User: My target is an HMG box domain-containing protein from a viral metagenome. The site spans helices and loops where nonpolar patches lie among lysines and arginines.

Target sequence: MTHLPFHNDTVSLQHLWFESHKNIIATVCIKLGQHDKIAELTASLLGDALKIKAMKDPDKPKRPTSGYLYFCQDARPNIMKKMGKNNAKLVLGDIAKELGKQWKALSDNKREVYDVKSKKDKERYEEDMEKYNTNH

Starting minibinder: SLEDFVEIIKELIEIIEELVKKSGPEFKEEFEDAKEIFEMIEEQVDDDDDDEEIFELLQDVFQWLMEILKKILKKNQ

The predicted pose of the binder on its target:
Amino acid sequence: MTHLPFHNDTVSLQHLWFESHKNIIATVCIKLGQHDKIAELTASLLGDALKIKAMKDPDKPKRPTSGYLYFCQDARPNIMKKMGKNNAKLVLGDIAKELGKQWKALSDNKREVYDVKSKKDKERYEEDMEKYNTNH
Amino acid sequence: SLEDFVEIIKELIEIIEELVKKSGPEFKEEFEDAKEIFEMIEEQVDDDDDDEEIFELLQDVFQWLMEILKKILKKNQ
């Protein structure tokens, strides 16, 4: 699977995403009798996705990583491999559903592993923010 | 930017929430599960964040929300 780097090709990825979902937005508006909102909702939902926000302060520390995100880093590759292996057709939306299901099913001991990682990263963030605030 | 993507997903959530109330109450539990996952990811988004892993997680939950929307629309045909 070829993945374009997000930073360098964000516009083309956002364009493909915009085109793939534009018809669903219009269908919702038509079925709800809100035909006059199609252009407004399309622009609101997808228009700003085509802009790349410039980085404002490269020295500002990154926010702490949560236990859930550490879990996703571990679990997501295996979920994607399992889904490709068991089904020739990838079902959109199943990755997030499975991640959430596995997160809720974690034992307390397994959950604590990720909570410890998050706590350590919070300590990193607090140290980094102290340095950042001193320089400002 | 991730902030722009978060705003798009919030607007999608508002649309689906209204549809669940009016046309698809049987989807409420799945919708609330997807919404909860989004909220956990949203907490990680910073103003200047370009994290590819967070973008992938946002894309995953966006696709889940779109599948819920498609199910509601199919029922109401």
């Amino acid at each position: 699977m070829t993945h374009l780097p997000f930073h360098n090709d964000t516009v083309s990825l956002q364009h493909l995403w915009f085109e793939s979902h534009k018809n669903i937005i219009a269908t919702v508006c038509i079925k709800l009798g809100q035909h006059d909102k199609i252009a407004e909702l399309t622009a609101s939902l997808l228009g700003d996705a085509l802009k790349i926000k410039a980085m404002k302060d490269p020295d500002k520390p990154k926010r702490p990583t949560s236990g859930y995100l550490y879990f996703c880093q571990d679990a997501r590759p295996n979920i994607m491999k399992k889904m490709g292996k068991n089904n020739a057709k990838l079902v959109l939306g199943d990755i997030a559903k499975e991640l959430g299901k596995q997160w809720k099913a974690l034992s307390d001991n397994k959950r604590e592993v990720y909570d410890v990682k998050s706590k350590k990263d919070k300590e990193r963030y607090e140290e980094d923010m102290e340095k950042y605030n001193t320089n400002h | 930017s991730l902030e722009d993507f978060v705003e798009i997903i919030k607007e999608l959530i508002e649309i689906i929430e209204e549809l669940v109330k009016k046309s698809g109450p049987e989807f409420k539990e799945e919708f609330e599960d997807a919404k909860e996952i989004f909220e956990m990811i949203e907490e990680q988004v910073d103003d200047d964040d370009d994290d590819e892993e967070i973008f992938e997680l946002l894309q995953d939950v966006f696709q889940w929300l779109m599948e819920i929307l498609k199910k509601i629309l199919k029922k109401n045909q």

How do they fit together?

Advisor: All structures and binding outcomes here are computed, not measured. The 77-residue binder has three helices. Helices 2 and 3 and their connecting loop make most of the contacts, pairing acidic residues with the target's basic ones and covering the target's Tyr68, Leu69 and Ala96. Each step makes substitutions in the parent, meaning the best design so far.

User: Is binding diminished in the variant with I15V, E30Y, Q44K and L69Y?

Advisor: Yes, predicted binding is greatly diminished, so the parent stays. In the parent, Glu30 forms a salt bridge with target Lys97, and Gln44 hydrogen-bonds to the backbone of target Pro64 and Ser66. Disrupting these could be costly, but the variant cannot be placed reliably, so the cause is uncertain.

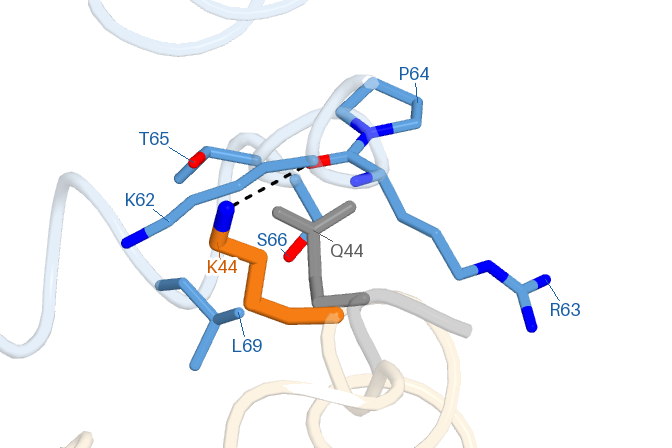
Q44K near target Pro64, Ser66 and Leu69, with the old side chain gray, the new one orange and target residues blue. In every panel, a dashed line is a polar contact in that particular model; the text goes by what most predictions agree on, which may be fewer bonds.

User: Does I8L make this a better or a worse binder?

Advisor: Neither; it is predicted to stay comparable, and is not kept. On binder helix 1, Leu8 rests against target Leu45 as Ile8 does, and also reaches target Ser44. These similar nonpolar side chains seem interchangeable here.

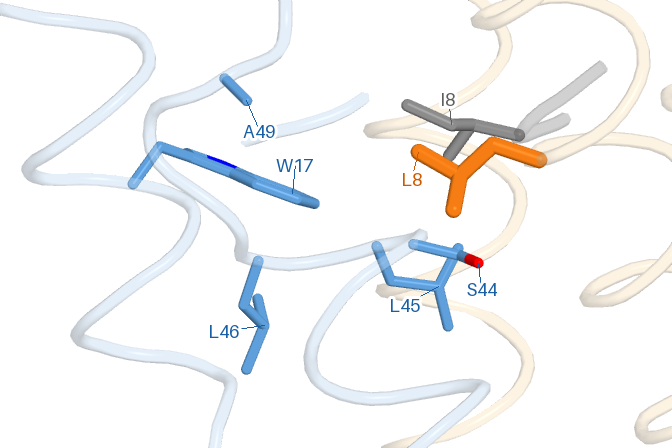
I8L beside target Ser44 and Leu45.

User: Do E3D and V45W make it bind better?

Advisor: No, it is predicted to bind worse, and both are dropped. Binder position 3 has no stable contact either way. In the loop, Val45 grazes target Arg63, while Trp45 finds no lasting partner. The binder shifts, but these contacts hardly explain the loss.

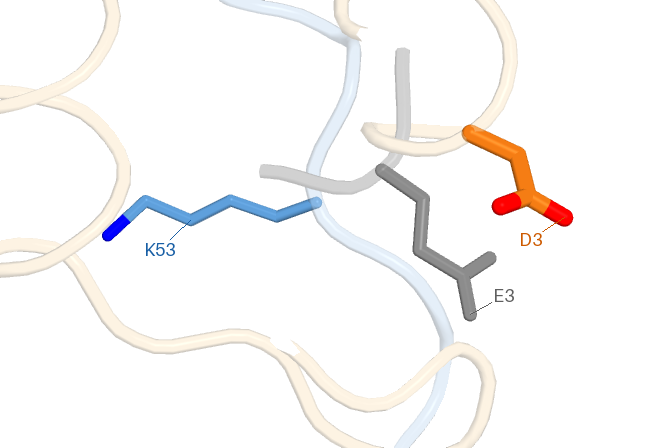
E3D shown with target Lys53.

User: Say what Q44M with E53D does to the interaction.

Advisor: The pair greatly loosens the predicted interaction and is discarded. No dependable bound structure emerges. Methionine cannot make binder Gln44's side-chain hydrogen bonds, and a shorter Asp53 might miss Glu53's partner, target Gln73. Either could matter.

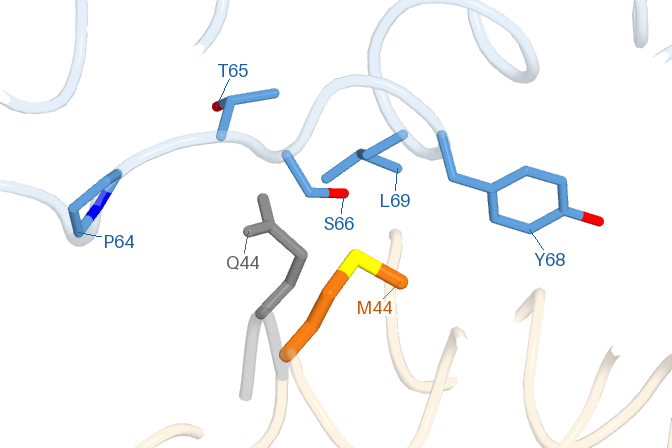
Q44M near target Pro64, Ser66 and Leu69.

User: Is the variant with V61P and F62V a stronger binder?

Advisor: No, it is predicted to be far weaker, so the parent stands. Its placement is unresolved. Proline probably distorts binder helix 3 near target Ala96, and valine lacks the ring that Phe62 lays against target Trp17 and His21.

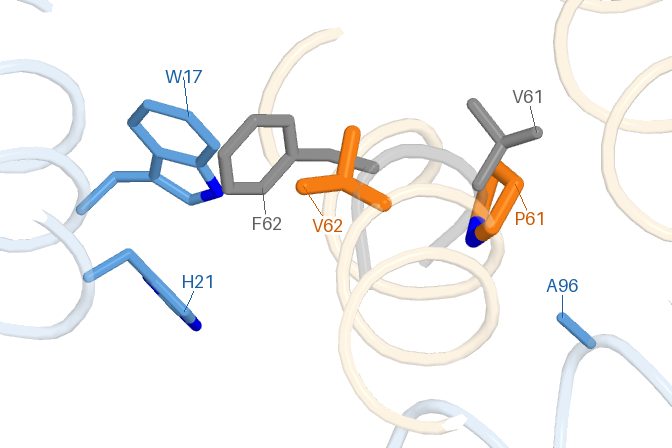
F62V and V61P with target Trp17, His21 and Ala96.

User: So if I introduce E30K, E53D, E56L and L57I, does binding go down?

Advisor: Yes, predicted binding drops sharply, and none is kept. The binder gives up the charges that pair Glu30 with target Lys97 and Glu56 with target Arg76, and Lys30 may be repelled. Isoleucine might also fit target Leu69 and Cys72 less well than Leu57 does. Without a reliable complex, these remain inferences.

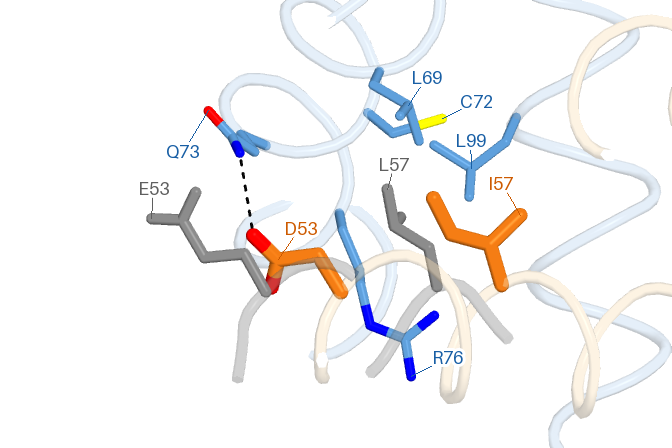
L57I and E53D near target Leu69, Cys72 and Gln73.

User: Is binding diminished with I15E and Q44D?

Advisor: No, predicted binding is enhanced, and this becomes the parent. At the end of binder helix 2, Asp44 hydrogen-bonds to both the backbone and side chain of target Ser66, whereas Gln44 bonds only to backbone. A short carboxylate plausibly suits that spot. Binder position 15 trades a faint touch on target Val28 for one on Trp17. As the binder shifts, its Phe5, Ile41 and Asp48 gain target Leu46, Tyr68 and Lys60, respectively. Neither substitution can be credited alone.

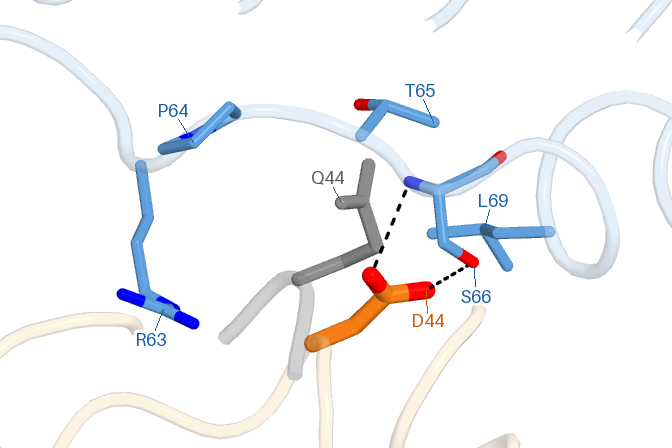
Q44D beside target Thr65, Ser66 and Leu69.

User: Would I54E with Q63K give a better or a worse binder?

Advisor: A worse one, by prediction, so neither is adopted. On binder helix 3, Ile54 sits against target Leu69, which Glu54 only brushes; a charge probably suits that nonpolar surface poorly. Lys63 keeps Gln63's contact with target Leu92 but not Gly93, and binder Glu67 loses its salt bridge to target Lys97.

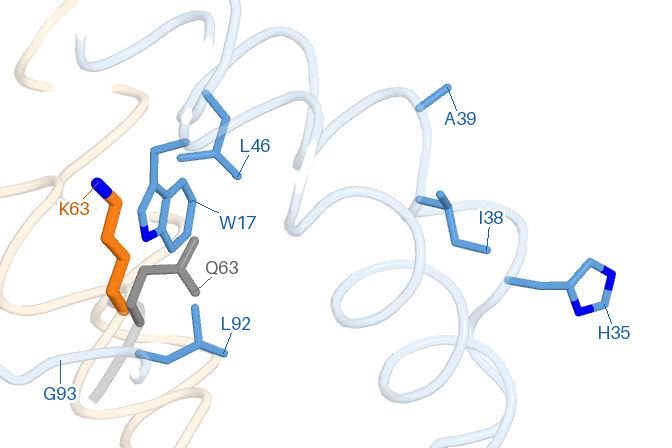
Q63K near target Leu92 and Gly93.

User: Do E56P and D60V improve binding?

Advisor: No, modelled binding is far worse, and the parent is unchanged. Binder Glu56 and Asp60 both pair with target Arg76, and Asp60 also lies against target Ile95 and Ala96. Removing both charges while putting proline into helix 3 may explain why no convincing complex emerges.

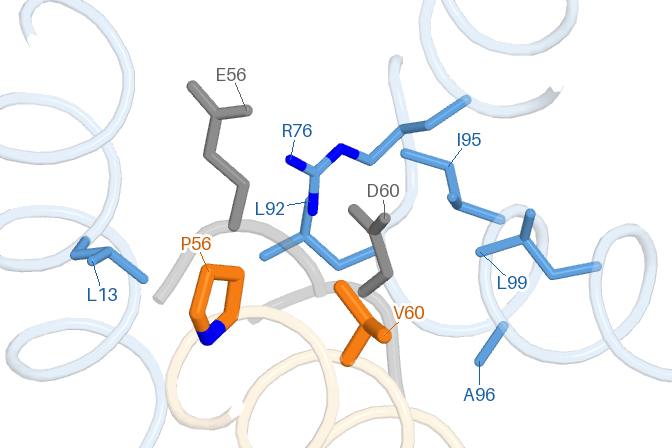
D60V and E56P with target Arg76, Ile95 and Ala96.

User: What does E53F do to the interaction?

Advisor: It tightens the predicted interaction and joins the parent. Early in binder helix 3, Glu53 contacts and hydrogen-bonds to target Gln73, whereas Phe53 spreads across target Leu69, Cys72, Gln73 and Arg76. Covering this partly nonpolar surface apparently outweighs the lost bond, though the binder also shifts.

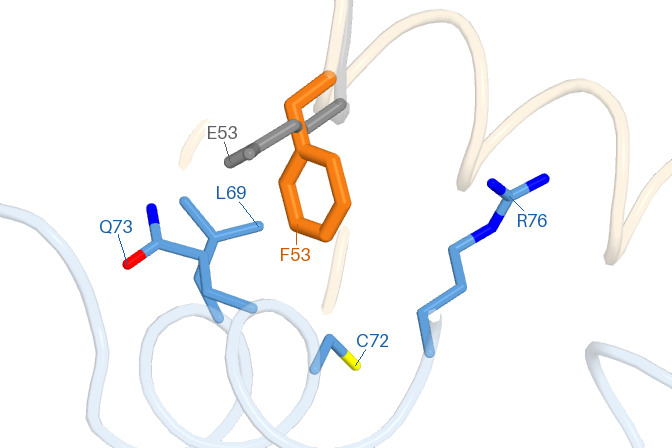
E53F against target Leu69, Cys72, Gln73 and Arg76.

User: Is the variant with L57F and M66Q stronger?

Advisor: No, it is predicted to be much weaker and is set aside. Binder Phe57 keeps Leu57's contacts with target Leu69 and Cys72 and adds Gln73 and Arg76, but binder Phe53 loses most of that patch. The rings seem to compete for space. Binder position 66 only skims target Ile38 either way.

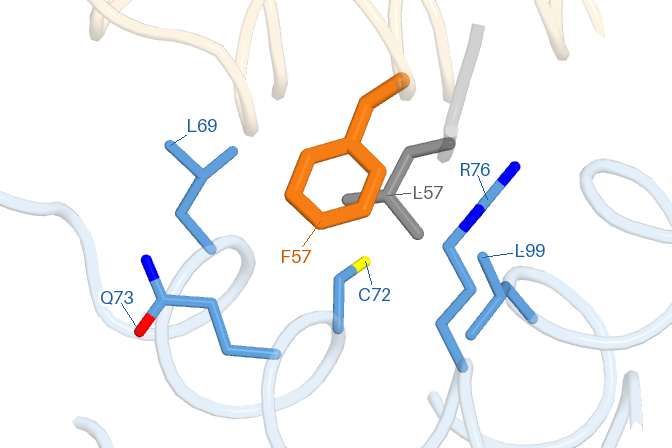
L57F near target Leu69, Cys72, Gln73 and Arg76.

User: If I introduce S1A, E11Q, D46E and Q63R, does binding go down?

Advisor: No, computed binding holds steady, and the parent stays. Binder Ala1 gains a backbone hydrogen bond with target Ala49, and Arg63 meets target Leu92 more fully than Gln63 does. Binder Glu46 loses Asp46's contact with target Arg63, while Gln11 merely grazes target Lys22. Gains and losses may cancel.

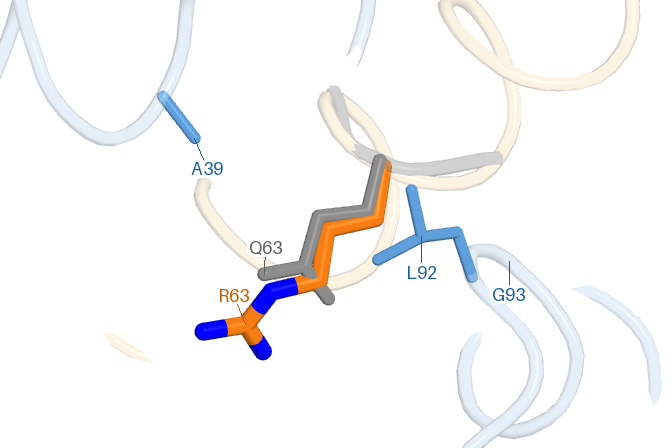
Q63R with target Ala39, Leu92 and Gly93.

User: Is binding diminished in the E56S variant?

Advisor: No, it is undiminished in the prediction, though not carried forward. Binder Ser56 scarcely reaches target Arg76, so Glu56's salt bridge looks dispensable. Binder Asp60 may suffice there, or a new bridge from binder Asp49 to target Lys62 may compensate.

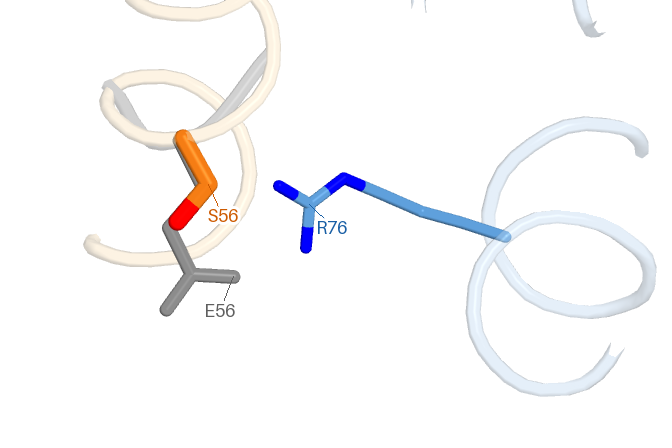
E56S beside target Arg76.

User: Do S1G, D44G, D48A and M66I make a better or a worse binder?

Advisor: A worse binder is predicted, so all are dropped. Binder Gly44 loses the hydrogen bonds to target Ser66, and Ala48 loses the salt bridge to target Lys60. These losses probably outweigh binder Ile66's new packing against target Val28 and Leu32. Position 1 makes only glancing contacts.

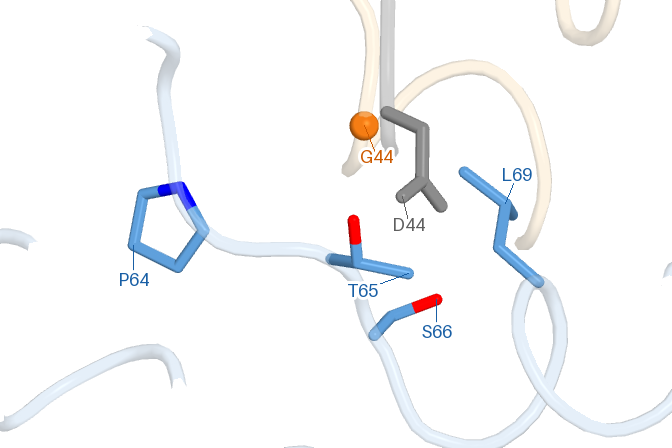
D44G near target Ser66 and Leu69.

User: Do D4P, K22Y, E56D and W64Y make it bind better?

Advisor: Yes, predicted binding goes up, giving a new parent. The contacts do not show why. Binder positions 4 and 22 have no stable target partner, Asp56 loses the bridge to target Arg76, and Tyr64 covers target Gly93, Ala96 and Lys97 as Trp64 does. With a shift, binder Gln63 gains target Leu92 while Ile37 leaves target Tyr68.

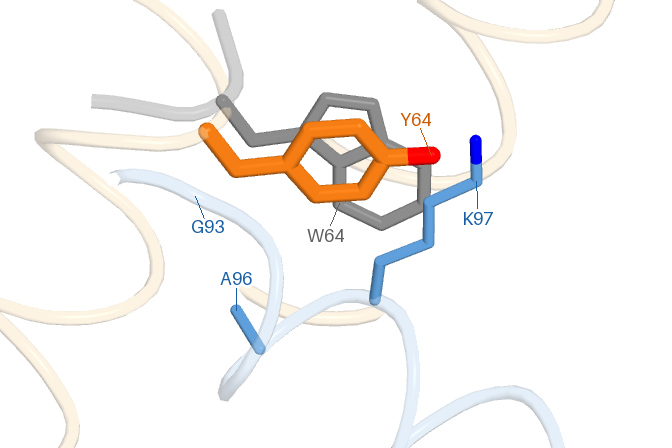
W64Y against target Gly93, Ala96 and Lys97.

User: Say what L12K, D44N, F53M and F55M do to the interaction.

Advisor: Nothing notable; the predicted interaction holds, and the parent is retained. Binder Asn44 preserves the hydrogen bonds to target Ser66, suggesting that geometry matters more than charge. Met53 keeps only target Gln73 from Phe53's patch, perhaps offset by binder Asp56 now pairing with target Arg76. Binder positions 12 and 55 make no lasting target contact.

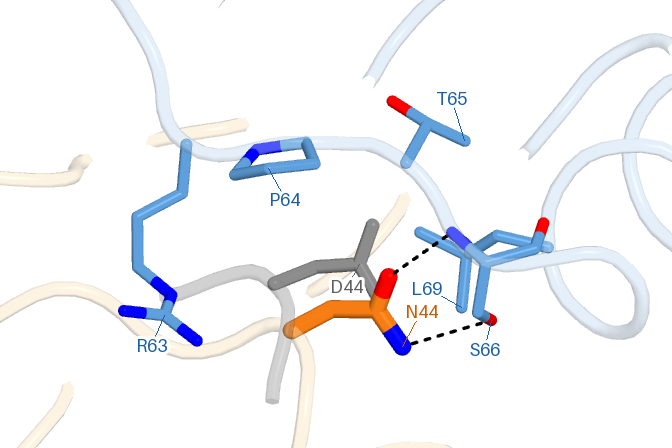
D44N beside target Ser66 and Leu69.

User: Is the variant with S1V, E11Q, D50E and Y64F stronger?

Advisor: No, it is predicted to be weaker and is not kept. Binder Phe64 still meets target Ala96 and Lys97 but loses Gly93, while the other substituted positions touch the target faintly at most. Tyrosine's hydroxyl may supply useful reach, although this step does not isolate it.

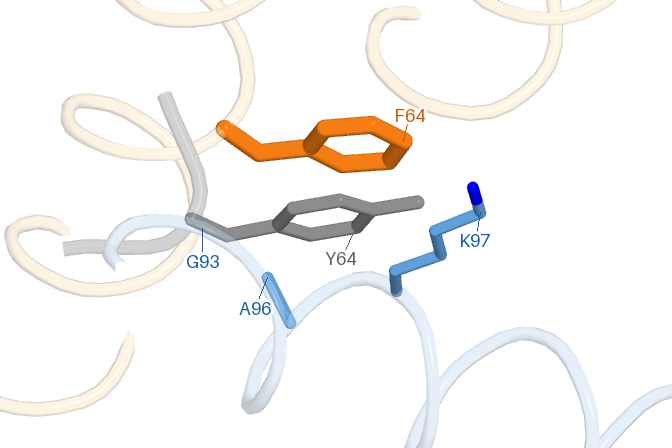
Y64F with target Gly93, Ala96 and Lys97.

User: Which design comes out best overall?

Advisor: The one carrying D4P, I15E, K22Y, Q44D, E53F, E56D and W64Y. It is predicted to bind far better than the start, with a confidently modelled interface.

Final sequence: SLEPFVEIIKELIEEIEELVKYSGPEFKEEFEDAKEIFEMIEEDVDDDDDDEFIFDLLQDVFQYLMEILKKILKKNQ

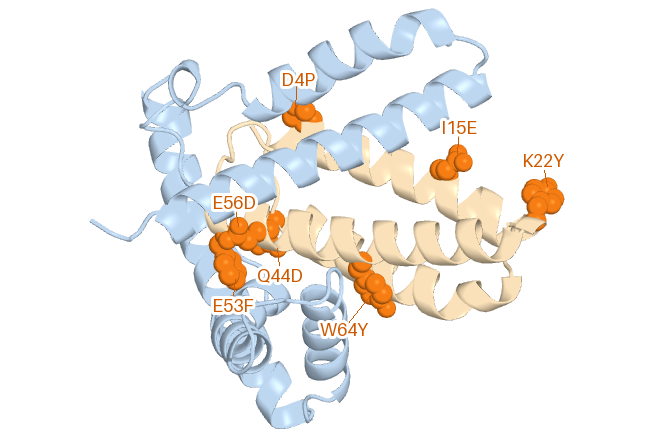
The whole final complex, with the target pale blue, the binder pale orange and side chains that differ from the start as orange spheres.

User: What does this target want from a binder?

Advisor: The predictions favor a nonpolar center on binder helices 2 and 3. Met40 and Ile41 cover target Tyr68, while Phe53, Ile54 and Leu57 gather around target Leu69. E53F is the only gain traced to a single substitution, though methionine there is tolerated alongside other changes. They also favor a short hydrogen-bonding side chain, aspartate or asparagine, at binder position 44 facing target Ser66, and a large aromatic such as tyrosine at 64 that reaches target Gly93.

Around this center, the favored design is acidic: binder Glu30 pairs with target Lys97, Asp33 and Glu36 with target Lys104, Asp48 with target Lys60, Asp51 with target Lys62, and Asp60 with target Arg76. Binder position 56 is more forgiving.

The predictions argue against proline within helix 3, a second ring at 57 beside Phe53, a charge at 54, lysine, methionine or glycine at 44, and removing the acids at 30, 48 or 60. Each warning comes from combined substitutions, so the individual costs remain uncertain.